# Substitutions in a minibinder against a SnoaL-like protein

The target, a SnoaL-like domain-containing protein from Pseudomonadota: MVTTEHLDAYLNAMGNRHVEGLEAYMADNVILSSPIVPVPFEGKELVFQIVSRLLETIDDFELKLLFRDGADFVAVFTIKFGDHIIDGMDHMHLDDMGFIDSMTVAWRPLASVVAVQQKLAPKLGGKPMQLVPLE

The starting design, a 78-residue minibinder: MVRIFEVIIKSVTDVSDEEVEVVAFFIDLTDPKGKVYRVKGRMLKSDANKRQILFFVAASFPDAELLGDADDVSALLN

In silico complex, binder last:
């Protein structure tokens, strides 16, 4: 059975928005499939930077539920950002040493995701986006 | 607080027809206190991997919780 100590520490750090040392729970080759951009991010240094900027941007992260099947987990959580509340799910896989080597994240609703993107993208060298209403 | 569920796939059954390949699955979710919730679903065979099944479980849980843990044993055999 794969150890869960790194995953547990990661989720606790997310809930406390504590970024220091968060990369220690990730595999060197971790892949993050974010809810915002289509191309996955690869590598512990880049993924750590992204998660760190996210935790600096949001007001709260609250883990609600965790579903476990072997080395695969889905966390259900909420994010608060100003007046926005995001509902999210994060599939995570653990390698044989218990380090997180894959994260696939889904968020809703779209308007709240865009609001976070607008603040987060500049911190990562990207451009903010906007929703344009159709008639 | 955080509720942690063990996911146990009880059965995976091929229910394909001549037009589409589909699996049906029955899943038990066990919380830390031993209470069991049931999720039933169908999925294209091509989509049936661990991530997709666990996302389906997470999305289906609010309905499973509303039904409670008082399941008929005969329903589990379907």

The site lies on the target's β-strands and comprises L63 through D69, D72 through V74, V76, M89 through H91, and T104. The binder's first strand runs along one of these strands, with R3, F5 and V7 making backbone hydrogen bonds to target K64, L66 and R68. The binder's first helix lays K50, R51, L54 and F55 across the neighboring surface, and side chains from both strand and helix meet at target F67.

All structures and binding effects described here are computed, and none is a laboratory measurement. Each variant is built on the best design so far and compared with it.

## Around target F67

F5→M + V7→A + F61→K is expected to reduce affinity. All three binder positions originally pack against target F67. M5 and K61 still reach the ring, but A7 keeps only its backbone hydrogen bond to target R68, and binder R3 loses its bond to target K64. Thinner hydrophobic cover around F67 is a plausible cause, though no single substitution can be blamed. The starting design stays.

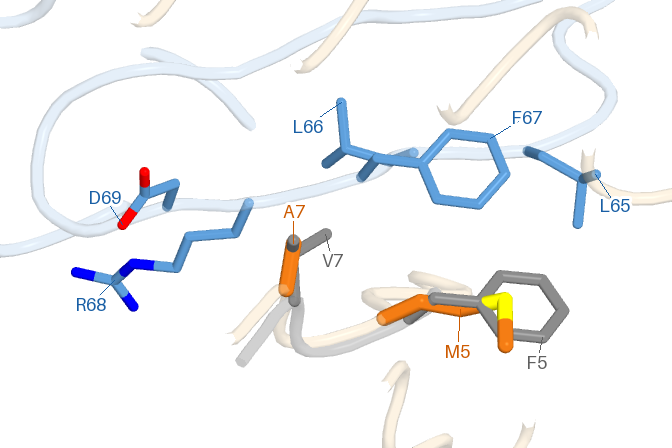
F5→M and V7→A beside target L65 through D69, with old side chains in gray, new ones in orange and target residues in blue. Dashes in these pictures mark polar contacts in a single prediction; the text goes by what most predictions agree on, which may be fewer bonds.

V57→F is expected to reduce affinity sharply. The binder's V57 sits on the helix and touches target F67. With phenylalanine there, the complex cannot be modelled with confidence, so there are no new contacts to read. A second ring may simply not fit in this crowded spot, and valine is retained.

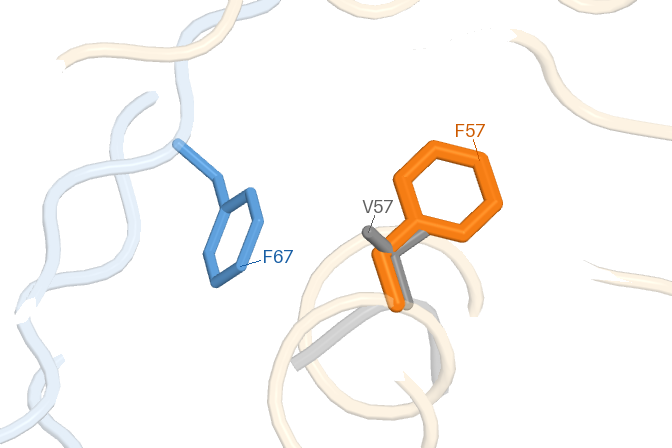
V57→F beside target F67.

## The helix face and the paired strand

For F55→I, the expectation is reduced affinity. The binder's F55 spreads over target V74, M89, H91 and T104, whereas isoleucine only grazes V74 and M89. Binder K50 also loses its salt bridge to target D72, and R51 leaves T104. Binder L54 and A58 pick up contacts with target F67 and M89, respectively, but these apparently cannot make up for the shorter reach of a β-branched side chain. F55 stays.

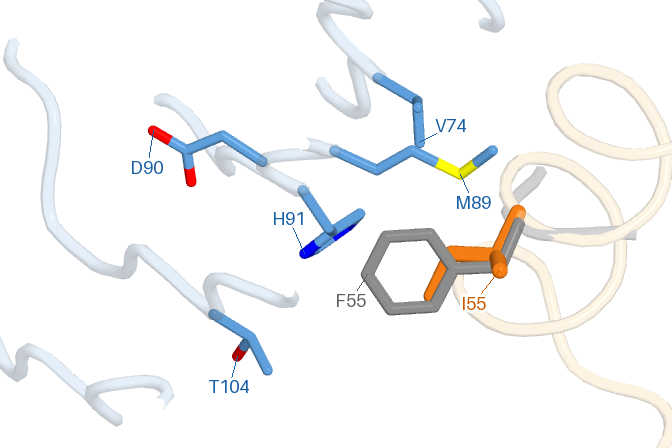
F55→I among target V74, M89, D90, H91 and T104.

I4→V is expected to enhance affinity. On the binder's first strand, isoleucine touches target L66 and R68, while valine touches only L66. Both residues suit a β-strand, and the loss of a contact does not explain the gain. V4 is carried forward in the new best design so far.

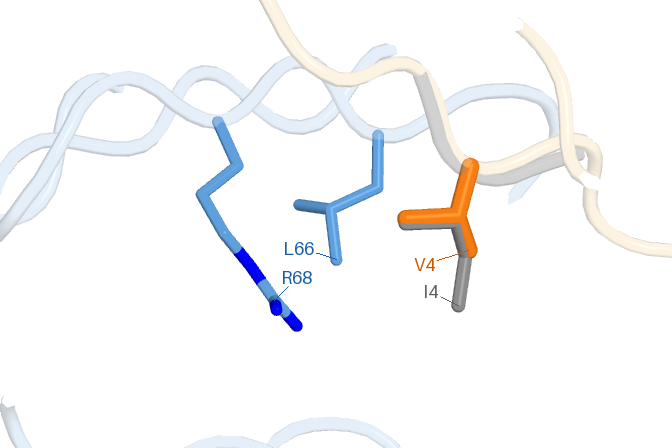
I4→V beside target L66 and R68.

With R51→L, affinity is expected to be enhanced. Leucine packs against target H91 and T104, just as arginine does from this helix position. The arginine has no salt bridge to give up, so a nonpolar side chain may serve equally well while being easier to bury. Elsewhere, binder F26 replaces L29 against target F67, which could also contribute. L51 is adopted alongside V4.

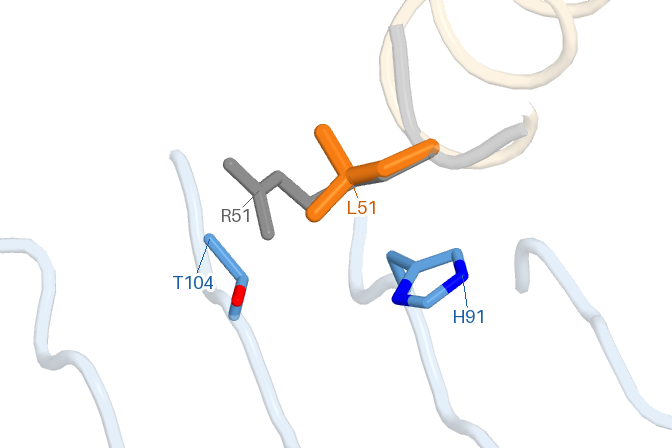
R51→L beside target H91 and T104.

F55→M is expected to leave affinity about the same. Methionine keeps target V74, M89 and H91 but misses T104. Binder L51 also leaves T104, and binder V57 leaves target F67. Compared with the isoleucine result, this suggests that nonpolar reach matters more at position 55 than an aromatic ring does. Without a gain, F55 remains.

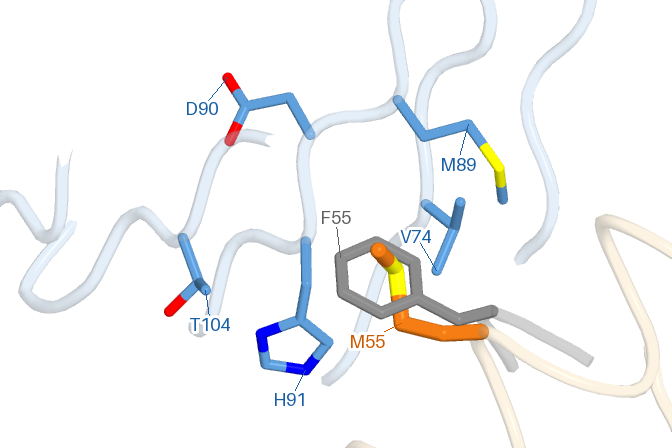
F55→M among target V74, M89, D90, H91 and T104.

## The second strand and the helix

D28→E is expected to cause a large reduction in affinity. Neither acid makes steady contact with the target from this position on the binder's second strand. Even so, binder R3 loses its hydrogen bond to target K64, and L29 displaces F26 at target F67. The extra methylene may disturb the binder's own structure, but the contacts leave the size of the loss unexplained. D28 is kept.

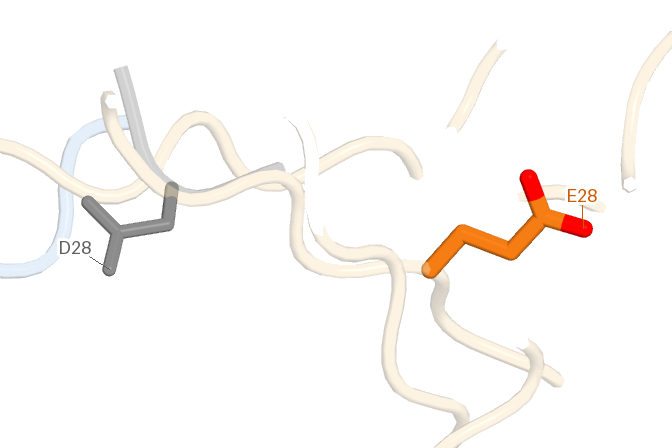
D28→E, with the old binder laid onto the new pose and no target residue close enough to draw.

The combination D28→E + L51→R + F55→M is expected to reduce affinity. E28 again sits clear of the target, with the same lost R3 bond and the same exchange of F26 for L29. R51 keeps target H91 and T104, while M55 covers only M89 and H91. The recurring pattern points toward E28, although the loss is milder than with E28 alone, so the effects do not seem to add simply. None of these is kept.

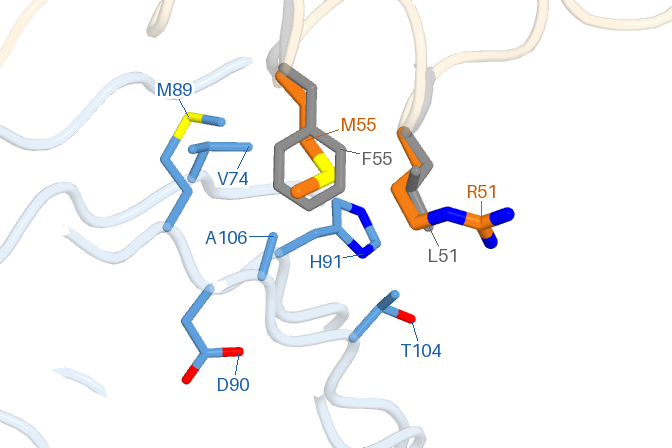
F55→M and L51→R near target V74, M89, D90, H91, T104 and A106.

Affinity is expected to be enhanced by F26→P + L51→R + S60→N. Proline takes over phenylalanine's contact with target F67, arginine keeps H91 and T104, and neither serine nor asparagine at binder position 60 touches the target steadily. Binder V7 loses its packing on target R68, and F61 its packing on target L65.

These contacts offer no clear reason for the gain. Proline restricts the backbone and might reshape the second strand, but no variant tests it alone. Since leucine at 51 was favored earlier, arginine's return may be tolerated rather than helpful. The whole set joins V4 in the best design so far.

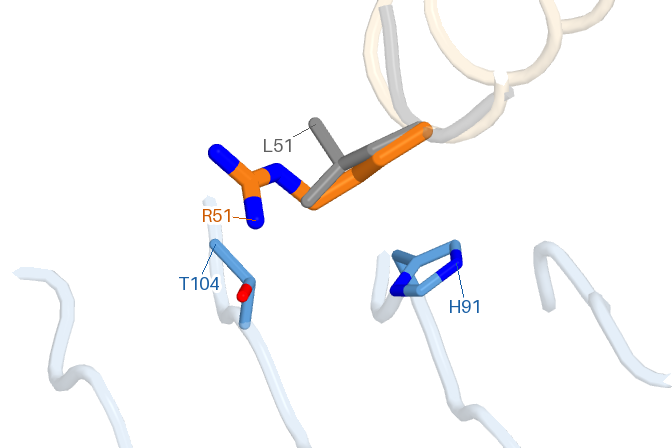
L51→R beside target H91 and T104.

## The rim of the F67 cluster

A large reduction in affinity is expected from V7→E. The binder's valine packs against target F67. Glutamate keeps the backbone hydrogen bond to R68 but leaves the ring and lies against target D69, and the binder shifts on the site. Trading hydrophobic packing for an acid beside another acid probably accounts for the loss. Alanine, in the first variant, also gave up F67. V7 stays.

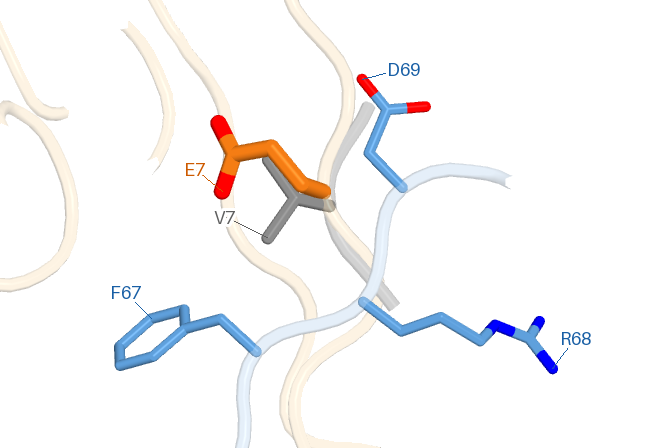
V7→E beside target F67, R68 and D69.

A58→G is expected to make little difference to affinity. The alanine methyl on the binder's helix rests on target F67, while glycine only brushes F67, V76 and M89. Binder F61 regains its contact with target L65, which may offset the loss. The methyl appears dispensable, but removing it gains nothing and A58 remains.

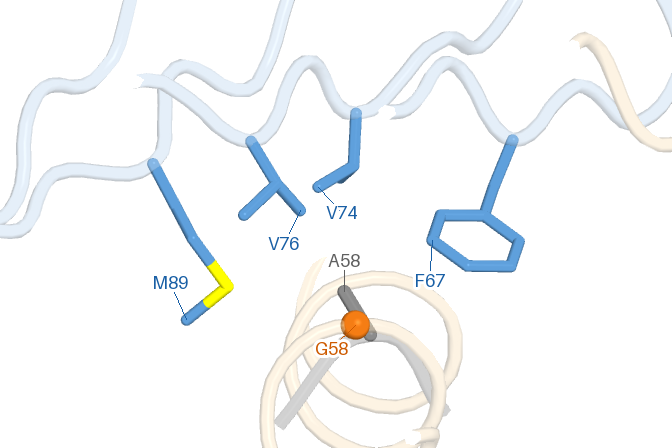
A58→G near target F67, V74, V76 and M89.

F5→G is expected to reduce affinity greatly. The binder's F5 both hydrogen-bonds through its backbone to target L66 and R68 and packs against F67. The glycine variant yields no reliable model of the complex. Glycine removes the side chain and favors strands poorly, so it probably undermines packing and pairing together. Methionine, tried earlier in combination, preserved both. F5 is retained.

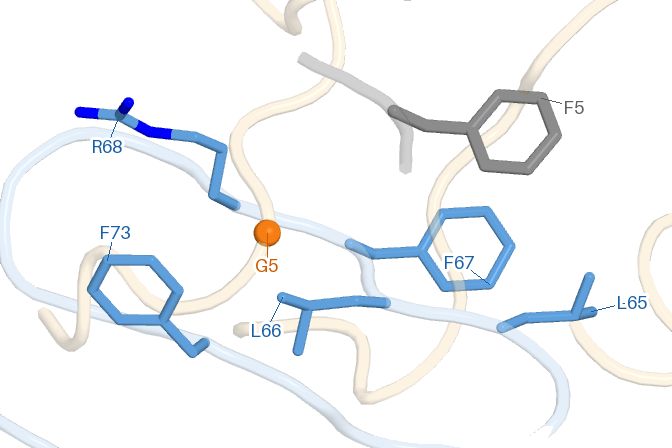
F5→G, with the variant laid onto the earlier design's pose, beside target L65 through R68 and F73.

With P26→W, a steep reduction in affinity is expected. The binder's proline touches target F67, but tryptophan makes no steady contact with the target, and binder L29 moves onto the ring. On the helix, F55 loses target D90 and A59 loses M89, although L54 gains F73 and strand residue V7 regains R68. Phenylalanine could reach F67 from position 26, so the trouble may be tryptophan's greater bulk or the loss of proline's backbone shape. P26 stays.

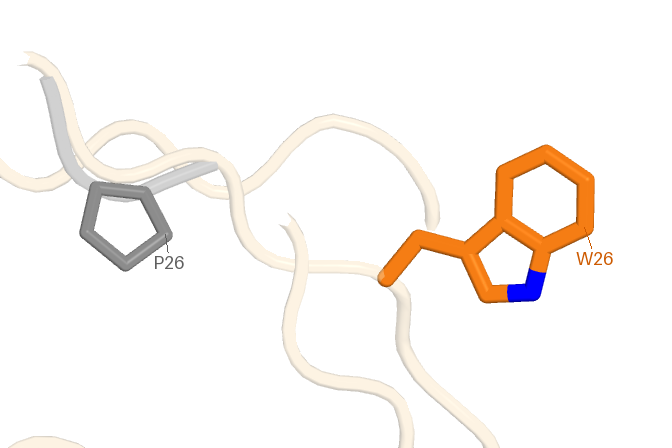
P26→W, with the old binder laid onto the new pose and no target residue close enough to draw.

## The helix over M89 and H91

A59→P is expected to reduce affinity. Both residues touch target M89, but proline lacks the amide hydrogen that helical bonding uses. Binder K50 trades its salt bridge with target D69 for a hydrogen bond to that residue's backbone, and binder R3 loses its bond to target K64. Such distant changes suggest a distorted helix that alters how the binder sits. A59 is kept.

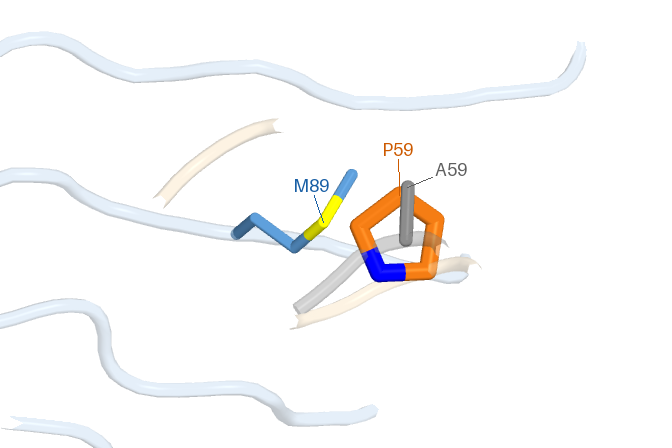
A59→P beside target M89.

V4→L + F55→D + F61→V is expected to reduce affinity substantially. L4 still touches target L66, and V61 still touches F67. D55, however, keeps only H91 from a patch that also includes V74, M89, D90 and T104. Binder P26 leaves F67 and K50 loses its salt bridge to D69, while L54 and A58 gain target F73 and V74, respectively. A short acid on a largely nonpolar patch near D90 is the likeliest cause, though it is not tested alone. The set is dropped.

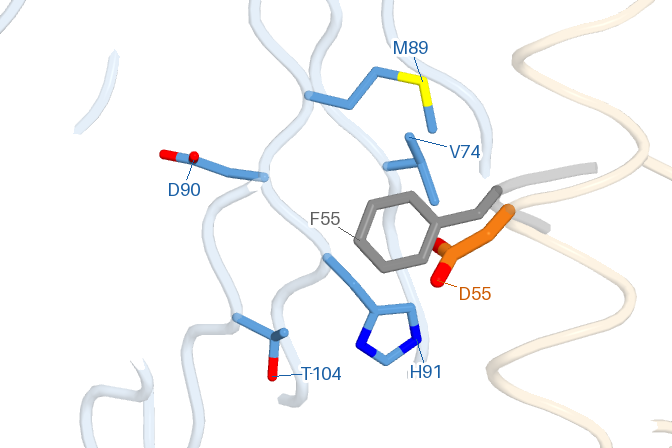
F55→D among target V74, M89, D90, H91 and T104.

## The N terminus and first strand

M1→Y is expected to leave affinity essentially unchanged. The binder's terminal methionine lightly touches target K64, and tyrosine makes similarly faint contact with L63 and K64. A loose chain end probably buries too little for the ring to matter. M1 remains.

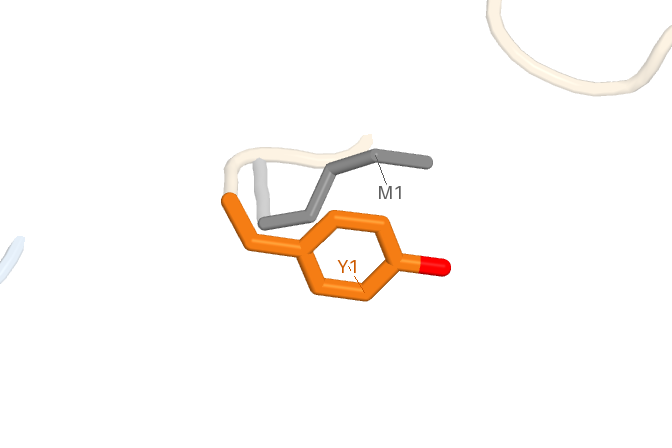
M1→Y, with no target residue close enough to draw.

For E6→D, no appreciable change in affinity is expected. The binder's glutamate forms a salt bridge with target R68 but also lies near the like-charged D69. The shorter aspartate keeps the bridge and no longer approaches D69. That repulsion therefore seems minor, or its relief is offset by aspartate's poorer fit in a strand. E6 stays.

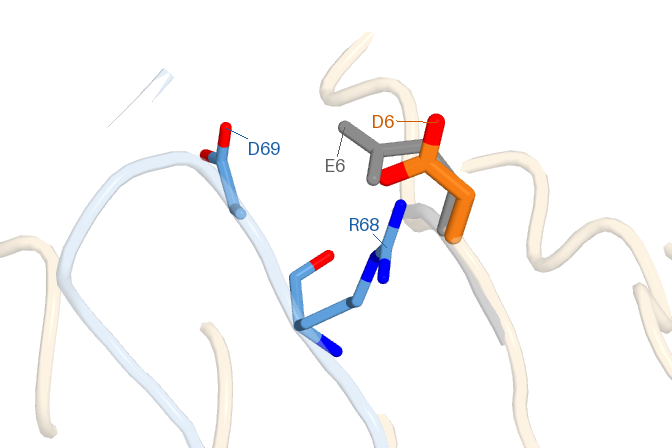
E6→D beside target R68 and D69.

## What the target wants

The best design overall carries I4→V + F26→P + S60→N, with position 51 back at arginine. It is expected to have much higher affinity than the starting design, and its interface is modelled with confidence.

Its sequence: MVRVFEVIIKSVTDVSDEEVEVVAFPIDLTDPKGKVYRVKGRMLKSDANKRQILFFVAANFPDAELLGDADDVSALLN

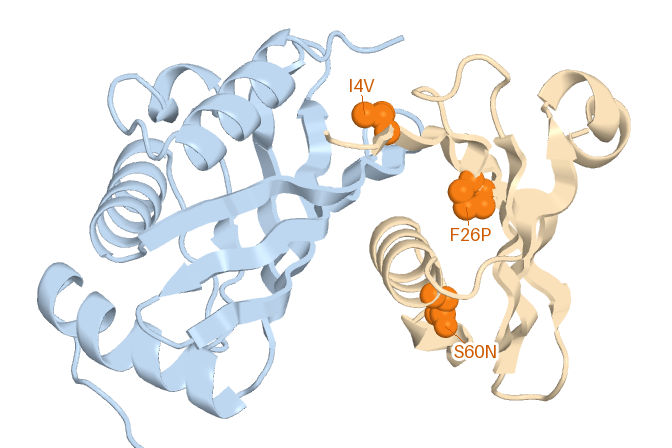
The final complex, with the target in pale blue, the binder in pale orange and side chains that differ from the start as orange spheres.

The predictions favor a binder that pairs a strand with target K64, L66 and R68 through the backbone of positions 3, 5 and 7, and surrounds target F67 with nonpolar side chains. That cluster draws on binder F5, V7, P26, V57, A58 and F61, and appears to need a substantial side chain at 5 and compact hydrophobic ones at 7 and 57. Valine is preferred to isoleucine at 4. P26 and N60 are supported only as part of a combination.

On the helix, the predictions favor phenylalanine or methionine at 55 to reach across target V74, M89 and H91, with L54 packing alongside. Position 51 accepts leucine or arginine against H91 and T104. Binder K50 pairs with target D69 and D72, and either acid at binder position 6 pairs with R68, though neither charge is tested by removal.

The predictions argue against glycine at 5, glutamate at 7, tryptophan at 26, isoleucine and probably aspartate at 55, phenylalanine at 57 and proline at 59. They also favor keeping D28, which matters despite making no steady contact with the target.